# Minibinder substitutions against a type II restriction endonuclease subunit M

The target was type II restriction endonuclease subunit M from Clostridiaceae.

Target sequence: MKYKNLSGKLIDTDKDEVECPWCHKVISKKDIDNDEVYHDGVCNSENDEDWCELMHEDCAEEASEWRKNKYGY

Starting binder sequence: SSDEIIPIIMNGLKELGKNNSEEEIQNMTAEELAKKMLGHVEINSDGSFSVDGVDQPLSSKETSQIRHFLLSVIRDIKEGKVKKFLKNQ

Computed backbone of the complex, before any changes:
């Protein structure tokens, strides 16, 4: 898949190694191909408005718990 | 620290709700929403943050927290949950 990340860099998961921004470890190609990843932000917009990061599903759960516990969102 | 930048984002979201209707907010792009919520906070090309042109000394963890907070709010807005952020209007 192709998307623009938060820094404005264009990512192609077929060409680029993708690190989870929460744990800083590589997201496996298998997880990406099977859509076993969390889309943080806006990915796959029909309007070319992609601005997102990919995360491990476990990392996204941790991030969500941190966010809700600290800020209530 | 993330405790200093995230409240800036939260205040930017509050101001966005004051200055725009729900429909206007729903129709903004993700980048447009981010720019309005960040205000004087800038995202550098390496993924770090600046405030009024001054680079912020943030850990990798703090940077990850800010990025997730911003992106999660934007995702919720684009999924049509904007009313939940504007309750305090």
């Amino acid at each position: 898949m192709k998307y623009k990340n938060l820094s404005g860099k264009l990512i192609d998961t077929d060409k680029d190694e993708v690190e989870c921004p929460w744990c800083h470890k590589v997201i496996s190609k298998k997880d990406i191909d099977n859509d076993e990843v969390y889309h943080d932000g806006v990915c796959n917009s029909e309007n070319d408005e992609d601005w997102c990061e990919l995360m491990h599903e476990d990392c996204a759960e941790e991030a969500s718990e941190w966010r809700k516990n600290k800020y209530g969102y | 620290s993330s405790d200093e930048i995230i409240p800036i984002i939260m205040n930017g979201l509050k101001e966005l709700g004051k200055n725009n209707s729900e429909e206007e907010i729903q129709n903004m792009t993700a980048e447009e929403l981010a720019k309005k919520m960040l205000g004087h906070v800038e995202i550098n090309s390496d993924g770090s943050f600046s405030v009024d042109g001054v680079d912020q000394p943030l850990s990798s963890k703090e940077t990850s927290q800010i990025r997730h907070f911003l992106l999660s709010v934007i995702r919720d807005i684009k999924e049509g949950k904007v009313k939940k952020f504007l309750k305090n209007q």

Nothing was measured in a lab: all structures and outcomes were computed predictions.

## 1. S64->K + H68->K + R75->F

After S64->K + H68->K + R75->F, the binder was predicted to hold the target more loosely than the starting design did. All three positions lay in binder helix 4. H68 had hydrogen-bonded to target D40 and R67, whereas K68 formed a salt bridge with D40 and touched target W51. K64 left target P21 and W22 for L6, and F75 lost the hydrogen bonds to target Y38 and the H39 backbone. The pose also changed, so no single substitution could be blamed.

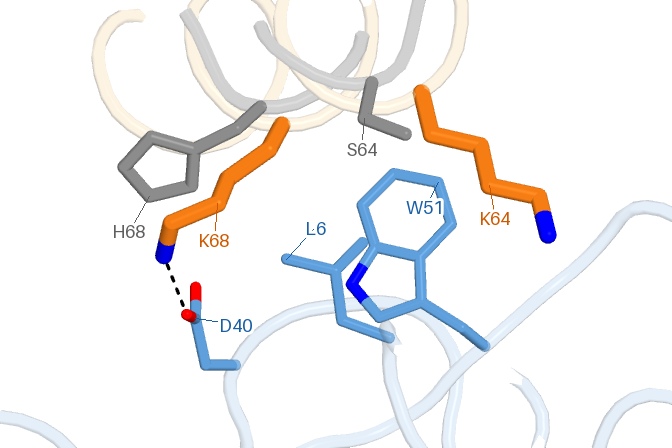
H68->K and S64->K near target L6, D40 and W51, with the old binder laid onto the new pose, old side chains gray, new ones orange and target residues blue. The close-ups each come from a single predicted structure, whose polar contacts are dashed; the discussion ignores those that don't recur across predictions.

## 2. S64->A + Q65->E + L71->G

S64->A + Q65->E + L71->G made no appreciable difference to predicted complex formation. Binder A64 stayed against target W22, and E65 against target W22 and W66. Binder L71 had nestled among target L6, D40, G41, W51, C52 and E53, while glycine made only a backbone hydrogen bond with G41. New hydrogen bonds elsewhere, to target S7 and D40, may have offset the lost packing.

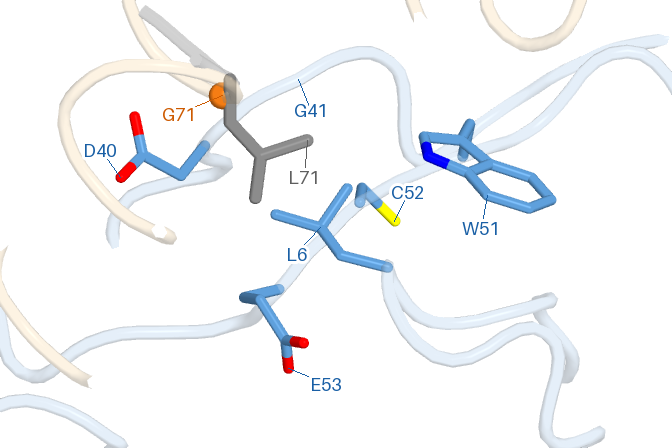
L71->G among target L6, D40, G41, W51, C52 and E53.

## 3. G47->W + Q65->V + R75->L

The predicted outcome of G47->W + Q65->V + R75->L for target engagement was a loss. In binder strand 2, W47 lay against target N5, L6, S7 and E53 but gave up glycine's backbone hydrogen bond to S7. Binder V65 kept the same partners, while L75 retained only target G41. Binder H68 also lost its hydrogen bond to target R67. The added nonpolar surface perhaps failed to repay these polar losses.

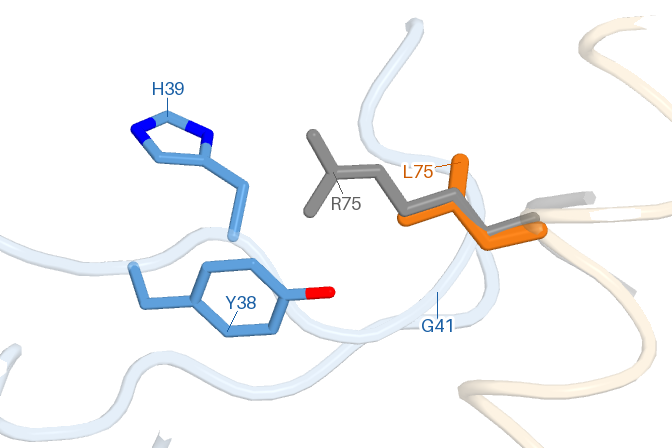
R75->L beside target Y38, H39 and G41.

## 4. L71->Y

After L71->Y, the binder was expected to hold on about as tightly as the best design so far, still the starting sequence. Tyrosine kept leucine's neighbors and added hydrogen bonds to target E53 and the backbones of L6 and C52. Burying a hydroxyl costs it contact with water, which may have cancelled the benefit.

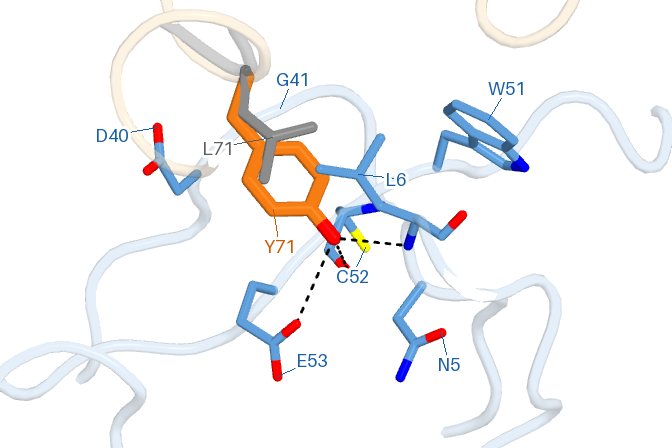
L71->Y with target L6, W51, C52, E53 and their neighbors.

## 5. E31->S

For complex formation, E31->S had essentially no computed consequence. In binder helix 3, glutamate had formed a salt bridge with target K4. Serine instead hydrogen-bonded to target E49 through both backbone and side chain, and remained against W51. This looked like an even exchange of polar contacts.

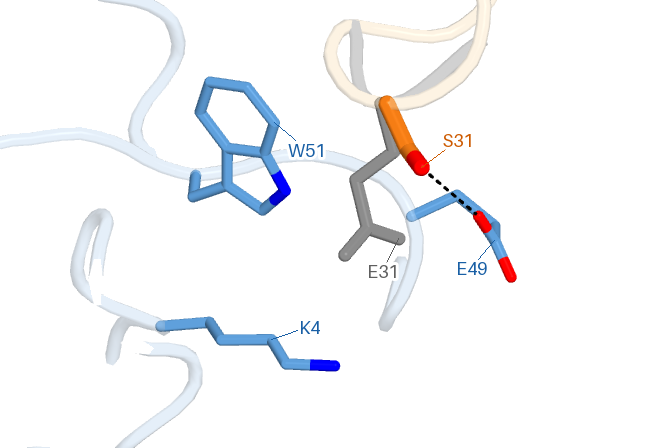
E31->S near target K4, E49 and W51.

## 6. S60->D

The modelled outcome of S60->D for engagement was no change. Serine, in binder helix 4, had hydrogen-bonded to target H24, which aspartate only grazed. That bond apparently contributed little.

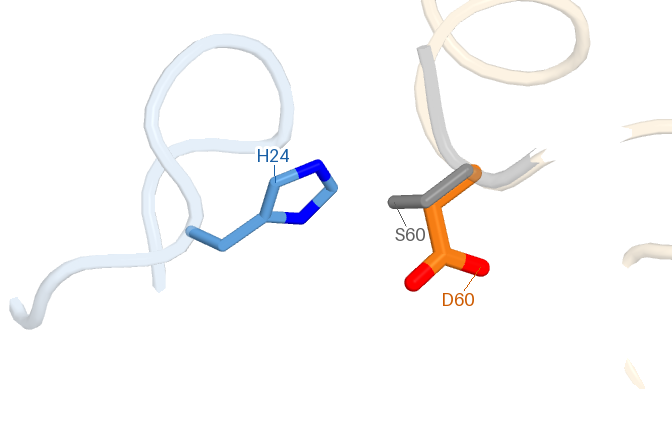
S60->D beside target H24.

## 7. E31->M + R67->K + R75->P

After E31->M + R67->K + R75->P, the predicted hold roughly matched that of the best design so far. Binder M31 kept target W51 but lost the K4 salt bridge, and binder K67 still touched target L6. P75 kept only target G41. Since proline also tends to disturb helices, this tolerance was notable, and it suggested that losing binder R75's hydrogen bonds did not alone explain variants 1 and 3.

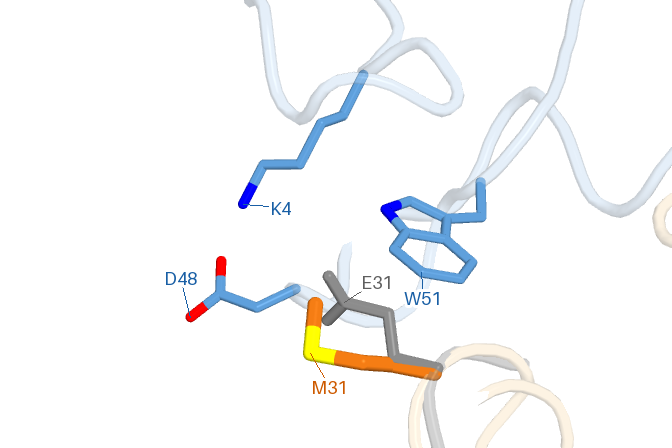
E31->M near target K4, D48 and W51.

## 8. G12->N + H40->K + L71->N

G12->N + H40->K + L71->N left predicted complex formation about where it was. Binder positions 12, in helix 1, and 40, in a loop, made no consistent contact before or after. N71 touched target L6, D40 and G41 and hydrogen-bonded to W51 and E53. The pocket's mixed polar and nonpolar lining probably let it accept an amide.

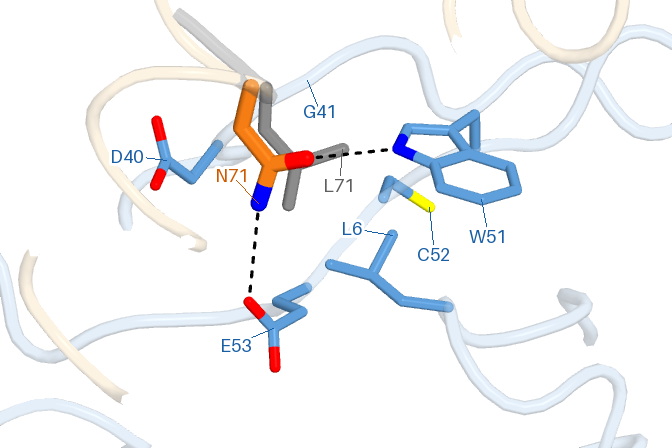
L71->N among target L6, D40, G41, W51, C52 and E53.

## 9. D3->L + L71->R + R75->F

The computed outcome of D3->L + L71->R + R75->F for engagement was a large loss. The binder could not be placed reliably, so no new contacts could explain it. The substitutions removed the helix 1 aspartate that had bonded to target K70 and Y71, put a long charged side chain at the position facing target W51, and removed the arginine that had bonded to target Y38. Their separate effects remained unknown.

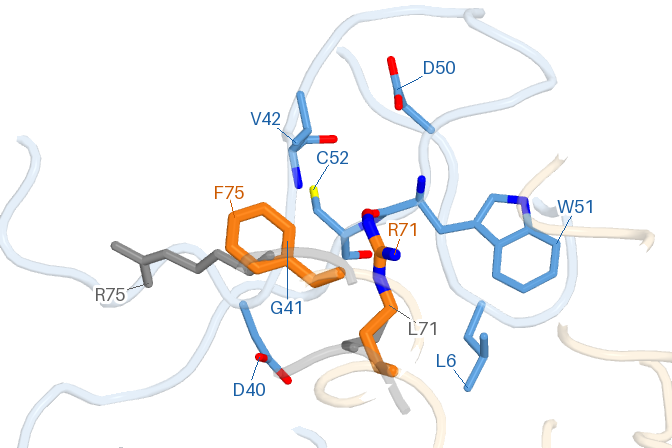
L71->R and R75->F with target L6, D40, G41, V42, D50, W51 and C52.

## 10. I6->E + S45->N + R75->K

After I6->E + S45->N + R75->K, the binder was predicted to grip about as firmly as the best design so far. In helix 1, E6 gave up contact with target W66 and took over the K70 salt bridge and Y71 hydrogen bond from binder D3. Loop residue N45 gained a backbone hydrogen bond to target S7. K75, still long and positive, preserved arginine's bonds to target Y38 and H39. The interactions seemed largely redistributed.

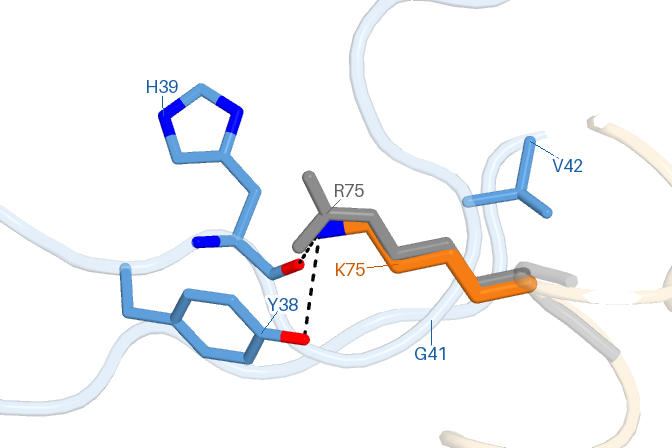
R75->K beside target Y38, H39, G41 and V42.

## 11. A30->L

The predicted consequence of A30->L for complex formation was negligible. Alanine in binder helix 3 had touched target V42, and leucine also reached E49, D50 and W51. However, its binder neighbors T29 and E31 lost their contacts, possibly cancelling what the larger side chain added.

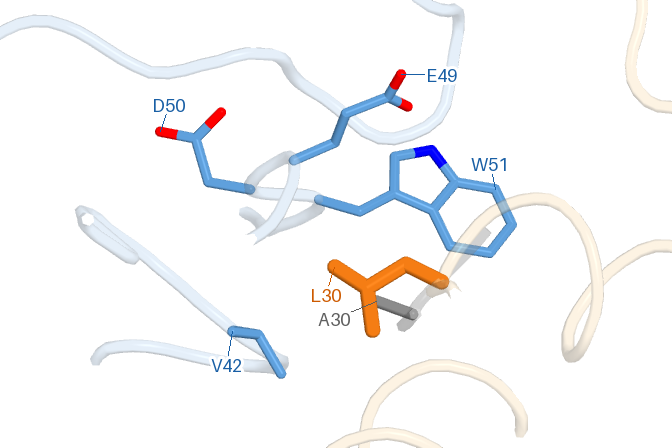
A30->L near target V42, E49, D50 and W51.

## 12. E31->K

For target engagement, the expected outcome of E31->K was no change. Reversing the charge removed the salt bridge with target K4, but lysine rested against target E49 and W51 and made a backbone hydrogen bond with E49. Together with serine and methionine, it suggested that charge mattered little here.

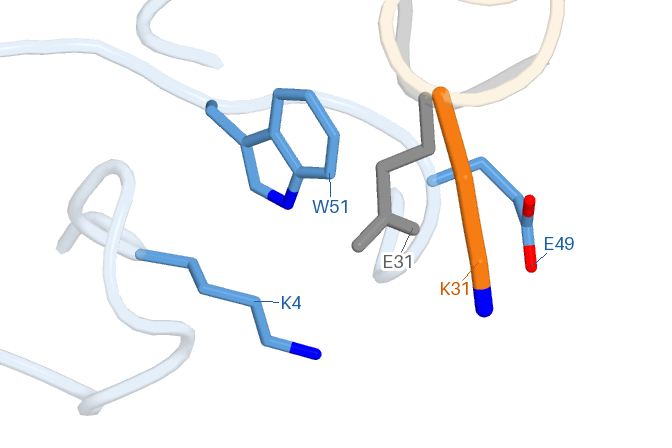
E31->K near target K4, E49 and W51.

## 13. L71->V

After L71->V, the modelled hold was about as tight as in the best design so far. The shorter valine no longer reached target C52 or E53 but kept L6, D40, G41 and W51. Binder R75 gained a salt bridge with target D40. Filling the pocket completely appeared unnecessary in this background.

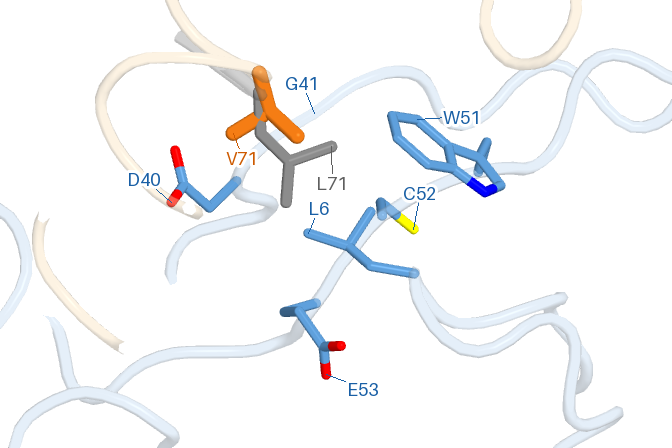
L71->V among target L6, D40, G41, W51, C52 and E53.

## 14. K61->F

K61->F made no real difference to computed complex formation. The lysine in binder helix 4 had lacked a stable partner, whereas phenylalanine leaned against target W22. Binder S64 and Q65 already touched that ring, perhaps leaving little to gain.

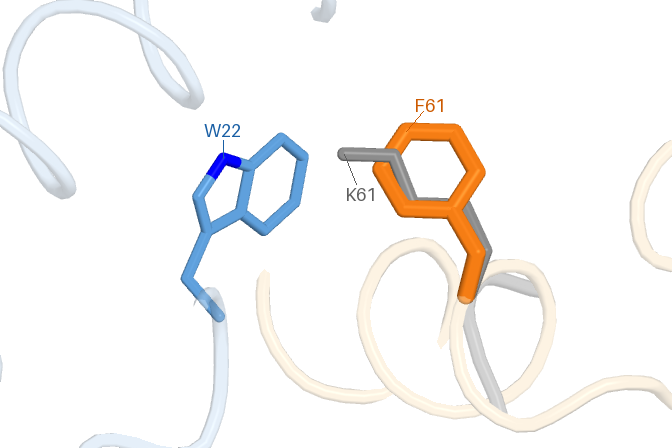
K61->F beside target W22.

## 15. I74->W

The predicted outcome of I74->W for engagement was an improvement, and this variant became the best design so far. Isoleucine in binder helix 4 had touched only target W51. Tryptophan spread across target V42, D50 and W51 and hydrogen-bonded to D50. Its broad ring and NH donor plausibly suited a loop that was both hydrophobic and acidic. Nearby contacts shifted too: binder M37 met target W51, binder A30 moved from target V42 to E49, and binder E31 lost its salt bridge.

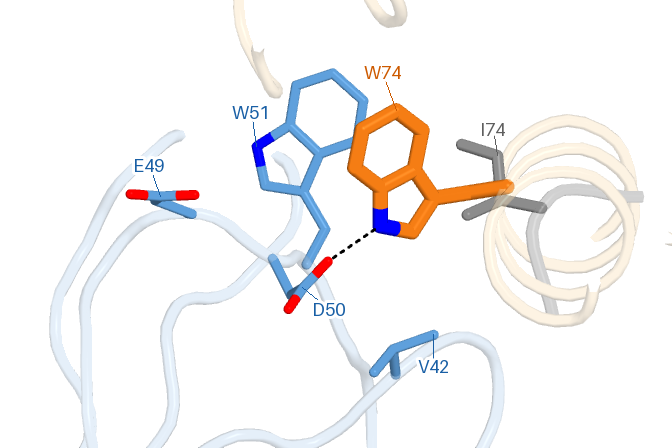
I74->W near target V42, E49, D50 and W51.

## 16. I43->L + Q65->E + L71->A

After I43->L + Q65->E + L71->A, the binder was predicted to hold on far more loosely than the best design so far, which now carried W74. In binder strand 1, L43 kept target L6 but lost W51. A71 retained only target D40, while E65 kept its partners. Binder W74 also lost its hydrogen bond to target D50.

Variant 2 had tolerated E65 with an even smaller residue at 71, so size alone was an unlikely explanation. Withdrawing both 43 and 71 from target W51 in the W74 background may have been the cause, although no variant isolated this.

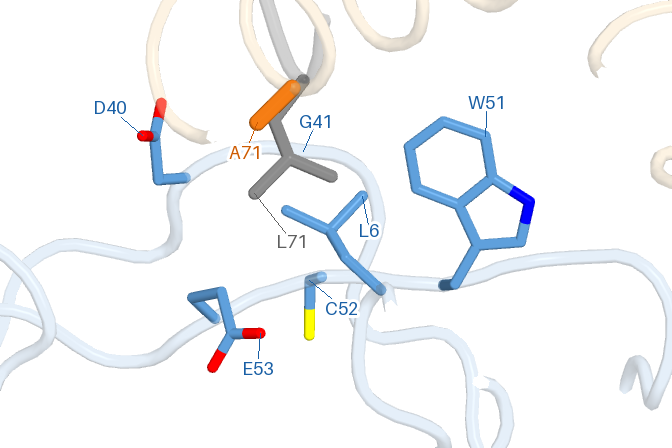
L71->A among target L6, D40, G41, W51, C52 and E53.

## 17. T29->S + A34->Q + S64->A

The predicted consequence of T29->S + A34->Q + S64->A for complex formation was a gain over the W74 design, and all three were kept. In binder helix 3, Q34 preserved alanine's contact with target W51, and its longer amide side chain hydrogen-bonded to the target E49 backbone. A64 stayed against target W22 but lost hydrogen bonds to P21 and H24. Binder loop position 29 had no lasting contact either way. The new bond and alanine's preference for helices were plausible contributors, but the credit could not be divided.

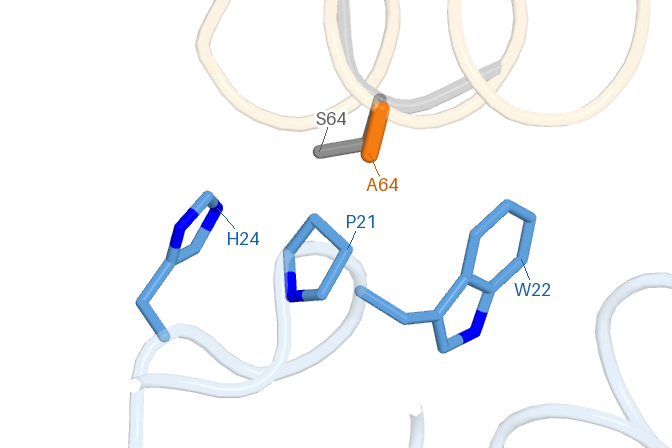
S64->A beside target P21, W22 and H24.

## The final design and what the target wants

The best design overall carried T29->S + A34->Q + S64->A + I74->W and was predicted to bind far better than the start, with a confidently modelled interface.

Final binder sequence: SSDEIIPIIMNGLKELGKNNSEEEIQNMSAEELQKKMLGHVEINSDGSFSVDGVDQPLSSKETAQIRHFLLSVWRDIKEGKVKKFLKNQ

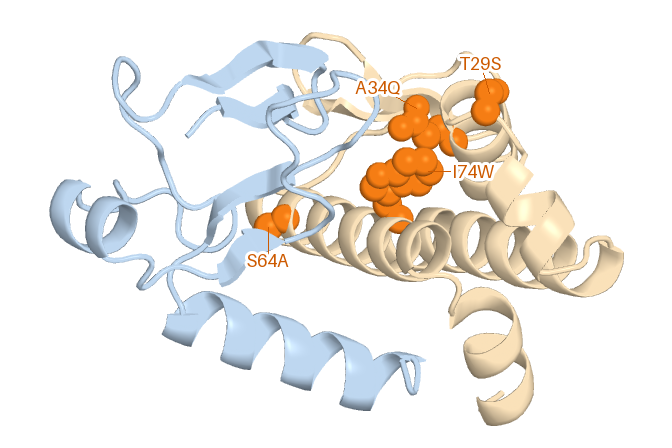
The whole final complex, with the target pale blue, the binder pale orange and side chains that differ from the start as orange spheres.

The predictions favored an interface carried by binder helix 4. The clearest preference was for tryptophan at 74, covering target V42 and W51 while donating a hydrogen bond to D50. Binder M37, I43 and L71 supplied further hydrophobic contact around target W51, joined by Q34, which also reached the target E49 backbone. Position 71 accepted tyrosine or valine individually in the starting background, though neither improved on leucine.

The favored design also kept polar side chains at binder H68 and S72 for target D40 and R67, and a long positive one at 75 for target Y38 and H39, although proline was tolerated there in one combination. Nonpolar binder I6, M10, F69, V73 and F85 covered the aromatic patch of target W66, Y71 and Y73, and a small residue at 64 sufficed beside target W22. Most of these roles were inferred from contacts rather than tested singly. Individual substitutions at binder 30, 31, 60 and 61 made little predicted difference.

The predictions disfavored lysines at 64 and 68, phenylalanine or leucine at 75, arginine at 71, and simultaneous loss of the target W51 contacts from 43 and 71. Each appeared only alongside other substitutions, so these are combinations to avoid rather than proven individual faults.